Substitutions in a nanobody against a CENP-V/GFA domain protein

The target was a CENP-V/GFA domain-containing protein from leotiomyceta: MSQKPSSPPTTVTGSCLCQAVKYTVSGSPRGTVLCHCSNCQKTTGSAFANNLRVLKSKLTILSGEDKIKCHKDSNTKSGIELSRYFCGDCGSPVYLTNPEFQGLVVLYTGCIDTDAKHERPRGEMFGENTRKWFAGVEGASKL

The starting nanobody, numbered sequentially along its chain, was: QVQLQESGGGLVQAGGSLRLSCAASGNSELLFEIGWYRQAPGKEREFVAAIDVDGDPDYADSVKGRFTISRDNAKNTVYLQMNSLKPEDTAVYYCASFLVAYWGQGTQVTVSS

The two are predicted to dock like this:
Amino acid sequence: MSQKPSSPPTTVTGSCLCQAVKYTVSGSPRGTVLCHCSNCQKTTGSAFANNLRVLKSKLTILSGEDKIKCHKDSNTKSGIELSRYFCGDCGSPVYLTNPEFQGLVVLYTGCIDTDAKHERPRGEMFGENTRKWFAGVEGASKL
Amino acid sequence: QVQLQESGGGLVQAGGSLRLSCAASGNSELLFEIGWYRQAPGKEREFVAAIDVDGDPDYADSVKGRFTISRDNAKNTVYLQMNSLKPEDTAVYYCASFLVAYWGQGTQVTVSS
């Protein structure tokens, strides 16, 4: 009889579509947030981004750091210029940084390979931009 | 929404100690990771310490061995014990919820020589 107990993730692993960029995150990062802003919709090519915020010190790029490209996004609702990082070979959006929160990175959960990809979003940002066919995530705080 | 209230700042001589408190109110689920940042005059805000939901701490190199972060989940409070303070530690200290990228009003720490 084999039963793997459910436990919080203590290591997160992710990769871009072409597998050139691979990373791990140590610790127990929890709590993702949907962002419905138009920039996140365009960046992900989707109805929203699902974002996991982690300390930069807990993120390790295992491979493909030389493939990562950055787009400086100065047209944000906050007026703050964000740095959006993606794989230059396949275009997968990987993470972003915000100069107001040095030492923090925001991972796009679409690249997560481990069970942390199933973490329920705890909140939703910019809900006024929510696609009209999407009811939101049950139980998530409107931020 | 999360409300974060910093306290415990003040004036202290070099070598002294202070304990900062970050009391949180509102939805406790949004307090999974809590961190401390600081901003000295004319400088960018910098990371100091963080503690995750499991109590696992992380520290900036400049404060390792001198500062200890801890949490009391029953009180929804995170503490920053600051020992062996240096004039370079002088700053406004902010606590932050990483989930929603909120921080409080800040508390001033001034370390005199």
């Amino acid at each position: 009889m084999s039963q793997k107990p459910s436990s919080p993730p203590t290591t997160v692993t992710g990769s871009c579509l072409c597998q050139a960029v691979k990373y791990t995150v140590s610790g127990s990062p929890r709590g993702t947030v949907l962002c419905h802003c138009s920039n996140c919709q365009k960046t992900t090519g989707s109805a929203f981004a699902n974002n996991l915020r982690v300390l930069k010190s807990k993120l390790t790029i295992l491979s493909g750091e030389d493939k990562i490209k950055c787009h400086k996004d100065s047209n944000t609702k906050s007026g703050i210029e964000l740095s959006r990082y993606f794989c230059g070979d396949c275009g997968s959006p990987v993470y972003l940084t915000n100069p107001e929160f040095q030492g923090l990175v925001v991972l796009y959960t679409g690249c997560i390979d481990t069970d942390a990809k199933h973490e329920r979003p705890r909140g939703e940002m910019f809900g006024e931009n929510t696609r009209k066919w999407f009811a939101g995530v049950e139980g998530a705080s409107k931020l | 929404q999360v409300q974060l209230q910093e306290s415990g700042g003040g004036l202290v001589q070099a070598g002294g100690s202070l304990r900062l408190s970050c009391a949180a109110s509102g939805n406790s689920e949004l307090l999974f990771e809590i961190g401390w940042y600081r901003q000295a005059p004319g400088k960018e805000r910098e990371f100091v310490a963080a503690i995750d939901v499991d109590g696992d701490p992380d520290y900036a190199d400049s404060v390792k061995g001198r500062f200890t972060i801890s949490r009391d989940n029953a009180k929804n409070t995170v503490y920053l014990q600051m020992n062996s303070l240096k004039p370079e530690d002088t700053a406004v200290y902010y606590c932050a919820s990483f989930l929603v990228a909120y921080w409080g009003q800040g508390t001033q720490v001034t370390v005199s020589s």

Binding was never measured, and all structures and outcomes came from computational prediction.

1. The first candidate changed the binder's D to S at position 56 in CDR2, where D56 had formed a salt bridge with target K58. It was predicted to bind about as strongly as the baseline, the starting design, which was kept. S56 made no steady contact, so the bridge seemed dispensable.

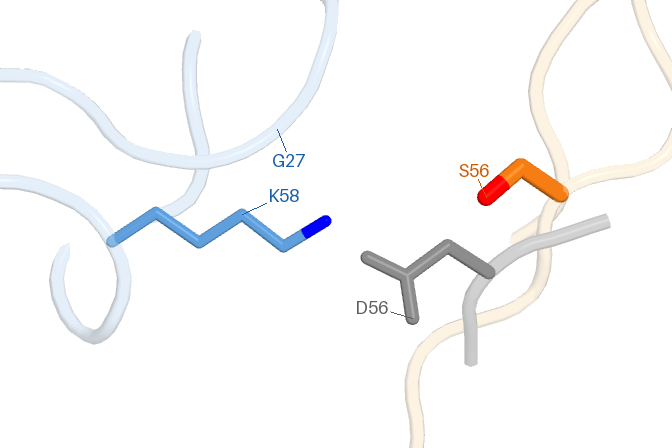
D to S at position 56 near target G27 and K58, with the old side chain gray, the new one orange and target residues blue. Throughout, dashed lines are the polar contacts of just the one model drawn; the text follows the consensus of the predictions, so the two can differ.

2. This candidate combined F to S at position 32 (CDR1), P to N at 57, F to R at 98 and L to W at 99 (both CDR3). F32 had touched target R30, G31 and R122; F98, target L55 and L104; L99, target G31, V33 and R53; P57, nothing consistently. In the model it greatly underperformed the baseline. No reliable binding geometry emerged, perhaps because three hydrophobic contact residues changed together.

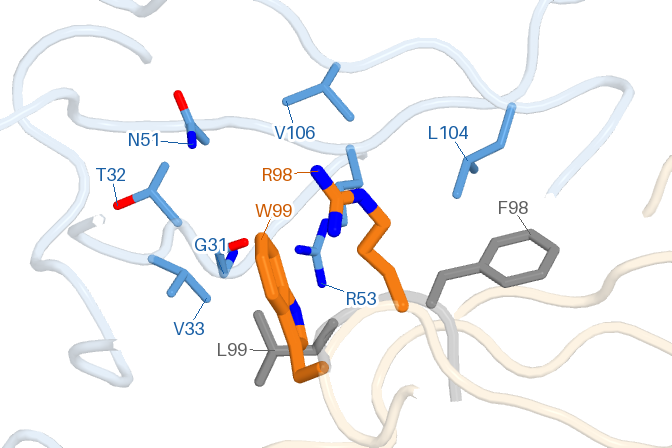
L to W at 99 and F to R at 98, overlaid on the baseline's pose near target V33, R53 and L104.

3. E became I at position 33 in CDR1, where the glutamate had only grazed target R53. Predicted affinity improved greatly, and this became the baseline. I33 lay against target R53, V54 and L104, and binder D52 gained contact with target L55. A branched hydrocarbon probably suited this largely nonpolar patch better than a carboxylate that is costly to bury.

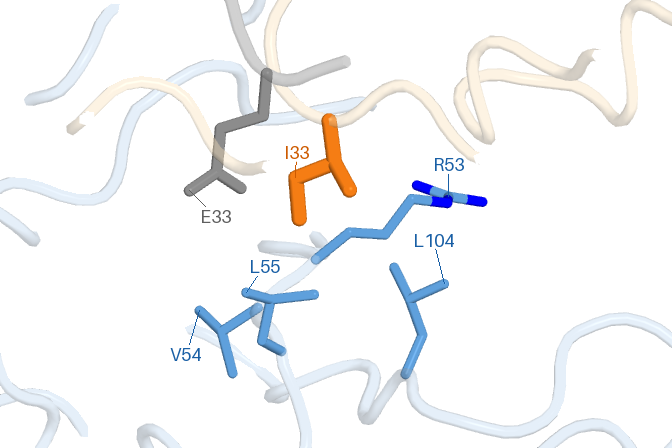
E to I at 33, with target R53, V54 and L104.

4. The substitutions were F to Y at position 32 and, in CDR2, D to E at 52, D to L at 54 and D to E at 58. F32 had touched target R30, G31 and R122, D52 and D54 had paired with target K58, and D58 had touched target L55. Computed binding was weaker than the baseline's. Both salt bridges disappeared and I33 left target V54 and L104, possibly outweighing E58's hydrogen bond to target S57.

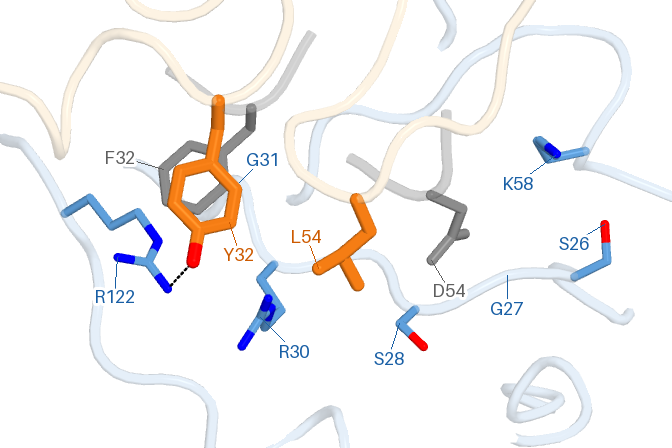
F to Y at 32 and D to L at 54, with target S28, R30 and K58.

5. L became I at position 99, where leucine had touched target V33 and L143 and hydrogen-bonded through its backbone to target R53. The candidate was predicted to match the baseline, which stayed. I99 lost the bond but kept both nonpolar contacts, suggesting that either isomer could serve.

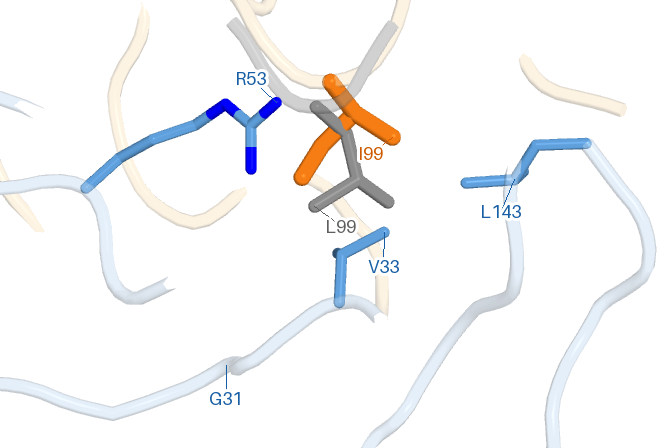
L to I at 99, with target V33, R53 and L143.

6. I became Y at position 33, and F became I at 98. I33 had met target R53, V54 and L104, while F98 had touched target F101 and L104 and bonded to R53. Predicted affinity fell sharply. Y33 merely skimmed target R30 and R53, I98 retained only L104, and the binder's framework lost contacts with target Q102. Tyrosine may have been too bulky, though neither substitution was tested alone.

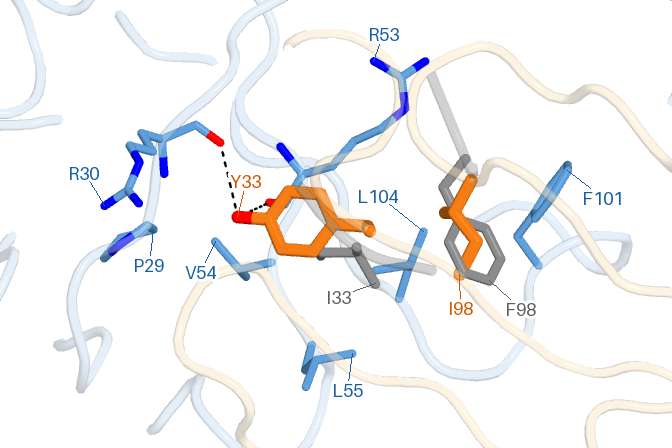
I to Y at 33 and F to I at 98, with target R53, F101 and L104.

7. This candidate carried N to K at position 27, F to V at 32, D to M at 52 and D to R at 54. N27 in CDR1 had hydrogen-bonded to target S141, F32 had touched target R30, G31 and R122, and both aspartates had paired with target K58. It was expected to bind more weakly than the baseline. K27 hardly reached S141, V32 kept only R122, and R54 sat near target R30, where charge repulsion plausibly contributed.

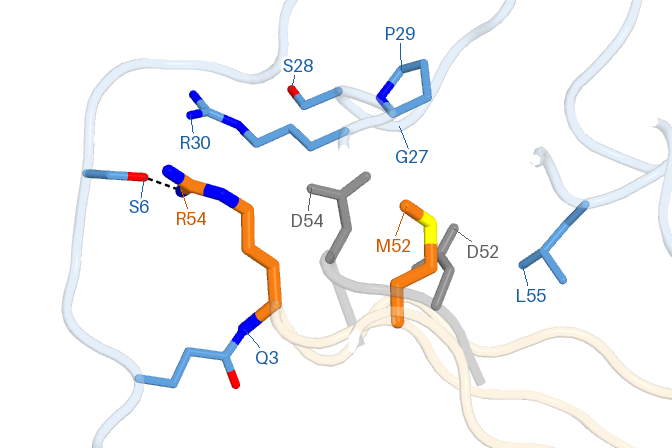
D to R at 54 and D to M at 52, with target R30 and L55.

8. D became L at position 54, and A became F at 101 in CDR3. D54 had bonded to target S28 and K58, and A101 had touched target F101. The pair performed like the baseline in the model and was not retained. L54 rested on target S28 and R30, and the new ring reached target F101, L104 and V106. Added packing may have offset the lost polar bonds.

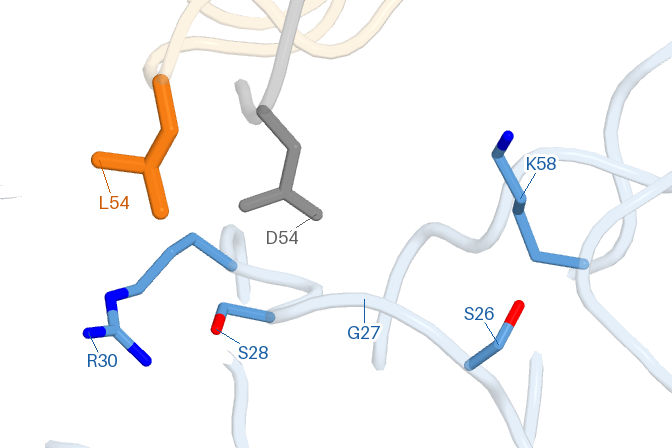
D to L at 54, with target S28, R30 and K58.

9. The substitutions were L to V at position 30 (CDR1), D to N at 52, F to P at 98 and Y to T at 102 (CDR3). L30 had touched target R122; D52, target L55 and K58; F98, target R53, F101 and L104; Y102, nothing steadily. Predicted affinity was essentially unchanged, and the baseline stood. V30 and N52 lost those contacts, but P98 still met F101 and L104, suggesting that an aromatic ring was unnecessary there.

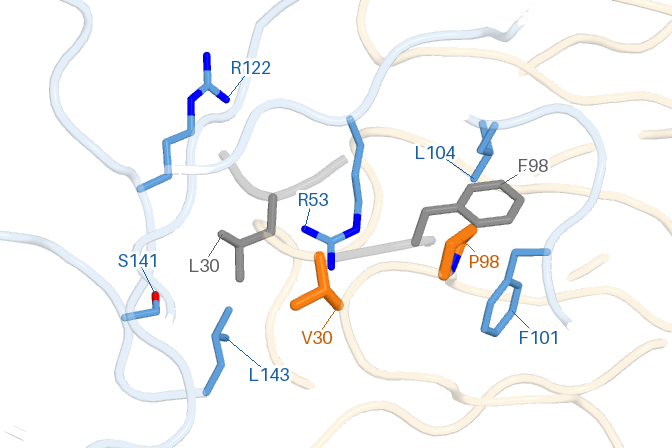
F to P at 98 and L to V at 30, with target F101, L104 and R122.

10. F became Y at position 32, D became E at both 52 and 54, and D became T at 58. The old residues had touched target R30, G31 and R122 (F32), K58 (D52, D54) and L55 (D52, D58). Modelled binding was weaker than the baseline's. Y32 hydrogen-bonded to the target backbone at S28 and R30, and T58 to S57, but neither glutamate bridged to K58 and I33 lost packing. Preserving charge was apparently not enough.

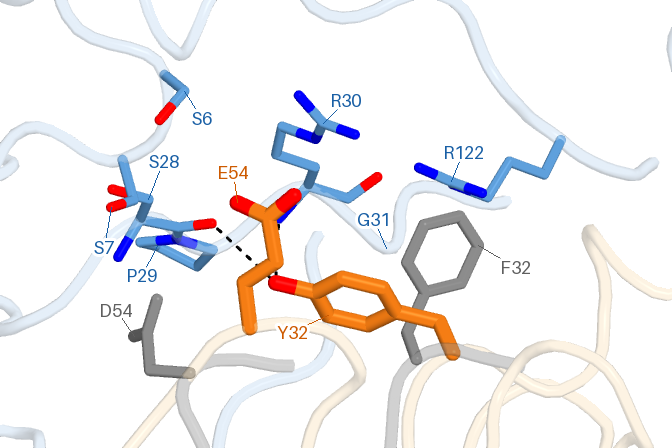
F to Y at 32 and D to E at 54, with target S28, R30 and G31.

11. F became Y at position 32, and I became S at 33. These CDR1 neighbours had covered target R30, G31 and R122, and R53, V54 and L104, respectively. The candidate fell far below the baseline in predicted binding. Y32 kept G31 and R122, whereas S33 held no lasting contact. The small, polar serine probably left the patch unfilled, although tyrosine may have shared responsibility.

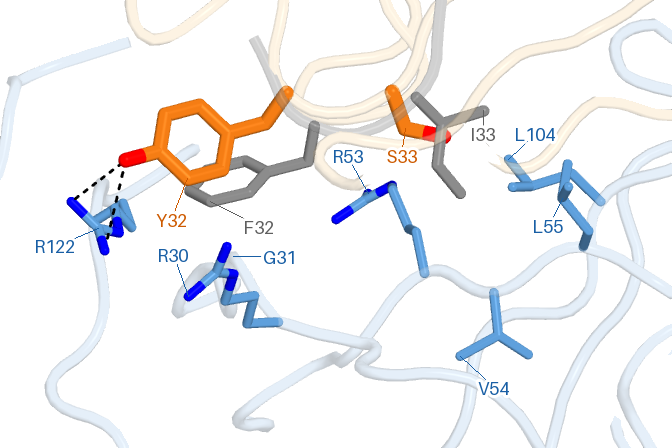
F to Y at 32 and I to S at 33, with target G31, R53 and L104.

12. This candidate combined I to V at position 33, D to L at 52, D to E at 56 and L to F at 99. I33 had touched target R53, V54 and L104, both aspartates had paired with target K58, and L99 had met target V33 and L143. Computed affinity dropped steeply. E56 kept its bridge, L52 could not, and F99 exchanged L143 for target G31 and R122. The valine at 33 only brushed the target, hinting that one carbon fewer mattered.

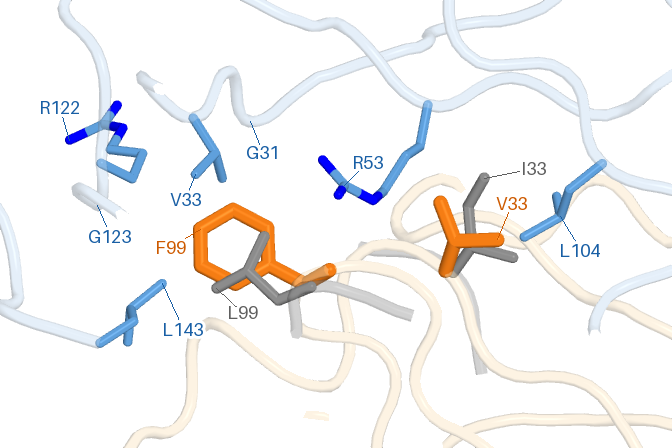
L to F at 99 and I to V at 33, with target V33, R53 and R122.

13. F became W at position 32, and F became L at 98. F32 had touched target R30, G31 and R122, and F98 target R53, F101 and L104. The candidate was predicted to bind more strongly and became the baseline. W32 kept both arginines, L98 kept F101 and L104, and binder F47 and A50 gained contacts with target Q102 and L55, respectively. Other contacts were lost, so the reason remained unclear.

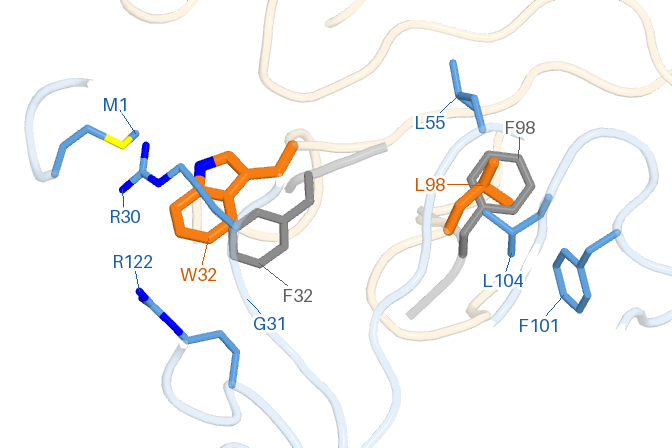
F to L at 98 and F to W at 32, with target R30, F101, L104 and R122.

14. The substitutions were E to L at position 29 (CDR1), W to F at 32, V to I at 53 (CDR2) and A to D at 101. E29 had formed a salt bridge with target R122, W32 had touched target R30 and R122, V53 target R30, and A101 target F101. This candidate outperformed the baseline in the model and replaced it. L29 lay against R122, F32 regained target G31, and I53 scarcely met R30. Binder D101 and D54 formed salt bridges with target R53 and R30, respectively, but no single substitution could be credited.

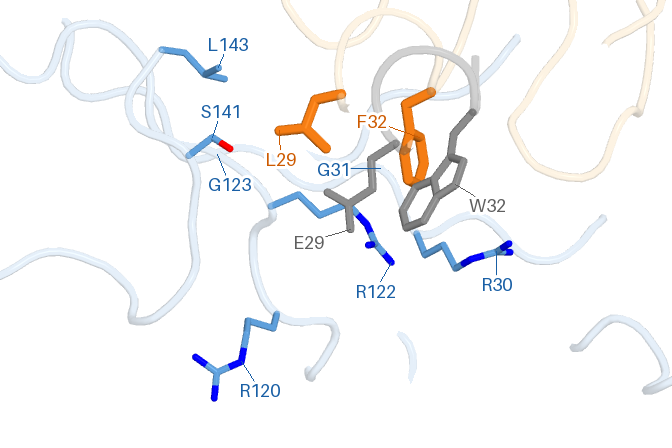
W to F at 32 and E to L at 29, with target R30, G31 and R122.

15. This candidate carried L to Q at position 29, D to E at 54, L to A at 99 and Y to F at 102. L29 had touched target R122, D54 had paired with target R30, L99 had covered target G31, V33 and R53, and Y102 had grazed target F101. Predicted affinity weakened. Q29 added hydrogen bonds to target R122, G139 and S141, but these apparently could not offset the bridge lost by E54 and the packing lost by A99.

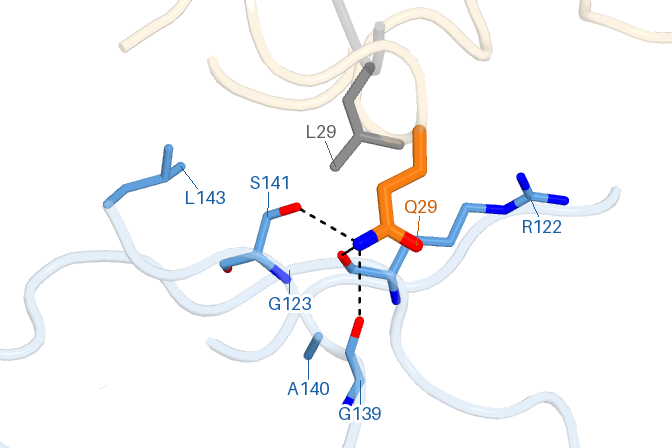
L to Q at 29, with target R122, G139 and S141.

16. F became L at position 32, and L became R at 98. F32 had spanned target R30, G31 and R122, while L98 had rested on target F101 and L104. Binding was predicted to be far weaker than the baseline's. L32 retained only G31, and R98 lost F101. Losing the ring between the arginines and placing charge on a nonpolar patch may both have hurt.

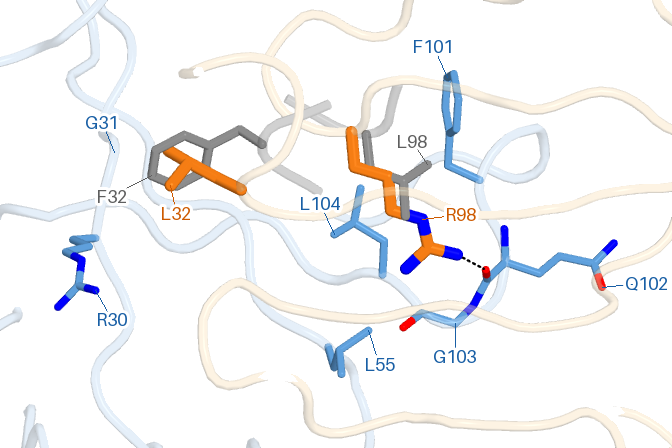
L to R at 98 and F to L at 32, with target R30, F101 and L104.

17. D became L at position 101, where the aspartate had paired with target R53 and touched target F101. The candidate matched the baseline in predicted binding and was not adopted. L101 lay against both residues, suggesting that nonpolar contact could replace the salt bridge.

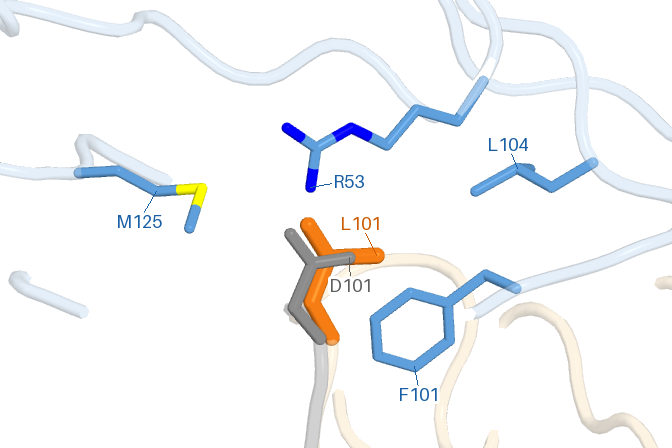
D to L at 101, with target R53 and F101.

Candidate 14 was best overall, with far stronger predicted binding than the start. It retained E to L at 29, E to I at 33, V to I at 53, F to L at 98 and A to D at 101: QVQLQESGGGLVQAGGSLRLSCAASGNSLLLFIIGWYRQAPGKEREFVAAIDIDGDPDYADSVKGRFTISRDNAKNTVYLQMNSLKPEDTAVYYCASLLVDYWGQGTQVTVSS

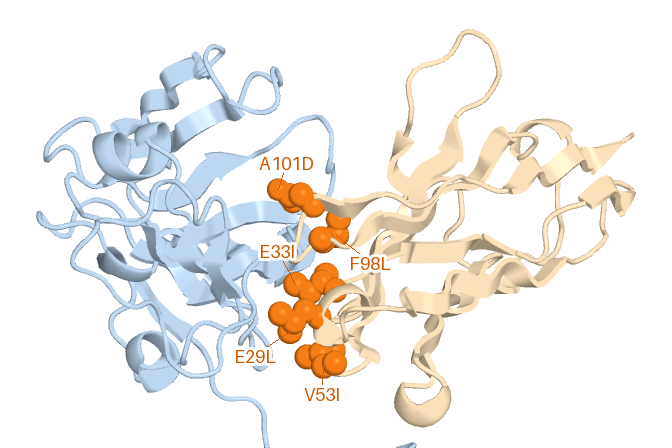
The final complex, with the target pale blue, the binder pale orange and side chains differing from the start as orange spheres.

The predictions favored a mostly hydrophobic interface. The clearest preference was isoleucine at binder position 33, against target R53. They also favored F or W at 32, against target R30 and R122; a nonpolar residue at 98, on target F101 and L104; and L or I at 99, on target V33. Framework residues Y37, R45, F47 and W103 supported these near target F101 and Q102. CDR2 aspartates complemented target R30 and K58, although individual salt bridges were often expendable, and position 101 accepted D or L. The predictions disfavored candidates with Y, S or V at 33, tyrosine or nonaromatic residues at 32, arginine at 54 or 98, or alanine at 99, though these were only tested alongside other substitutions.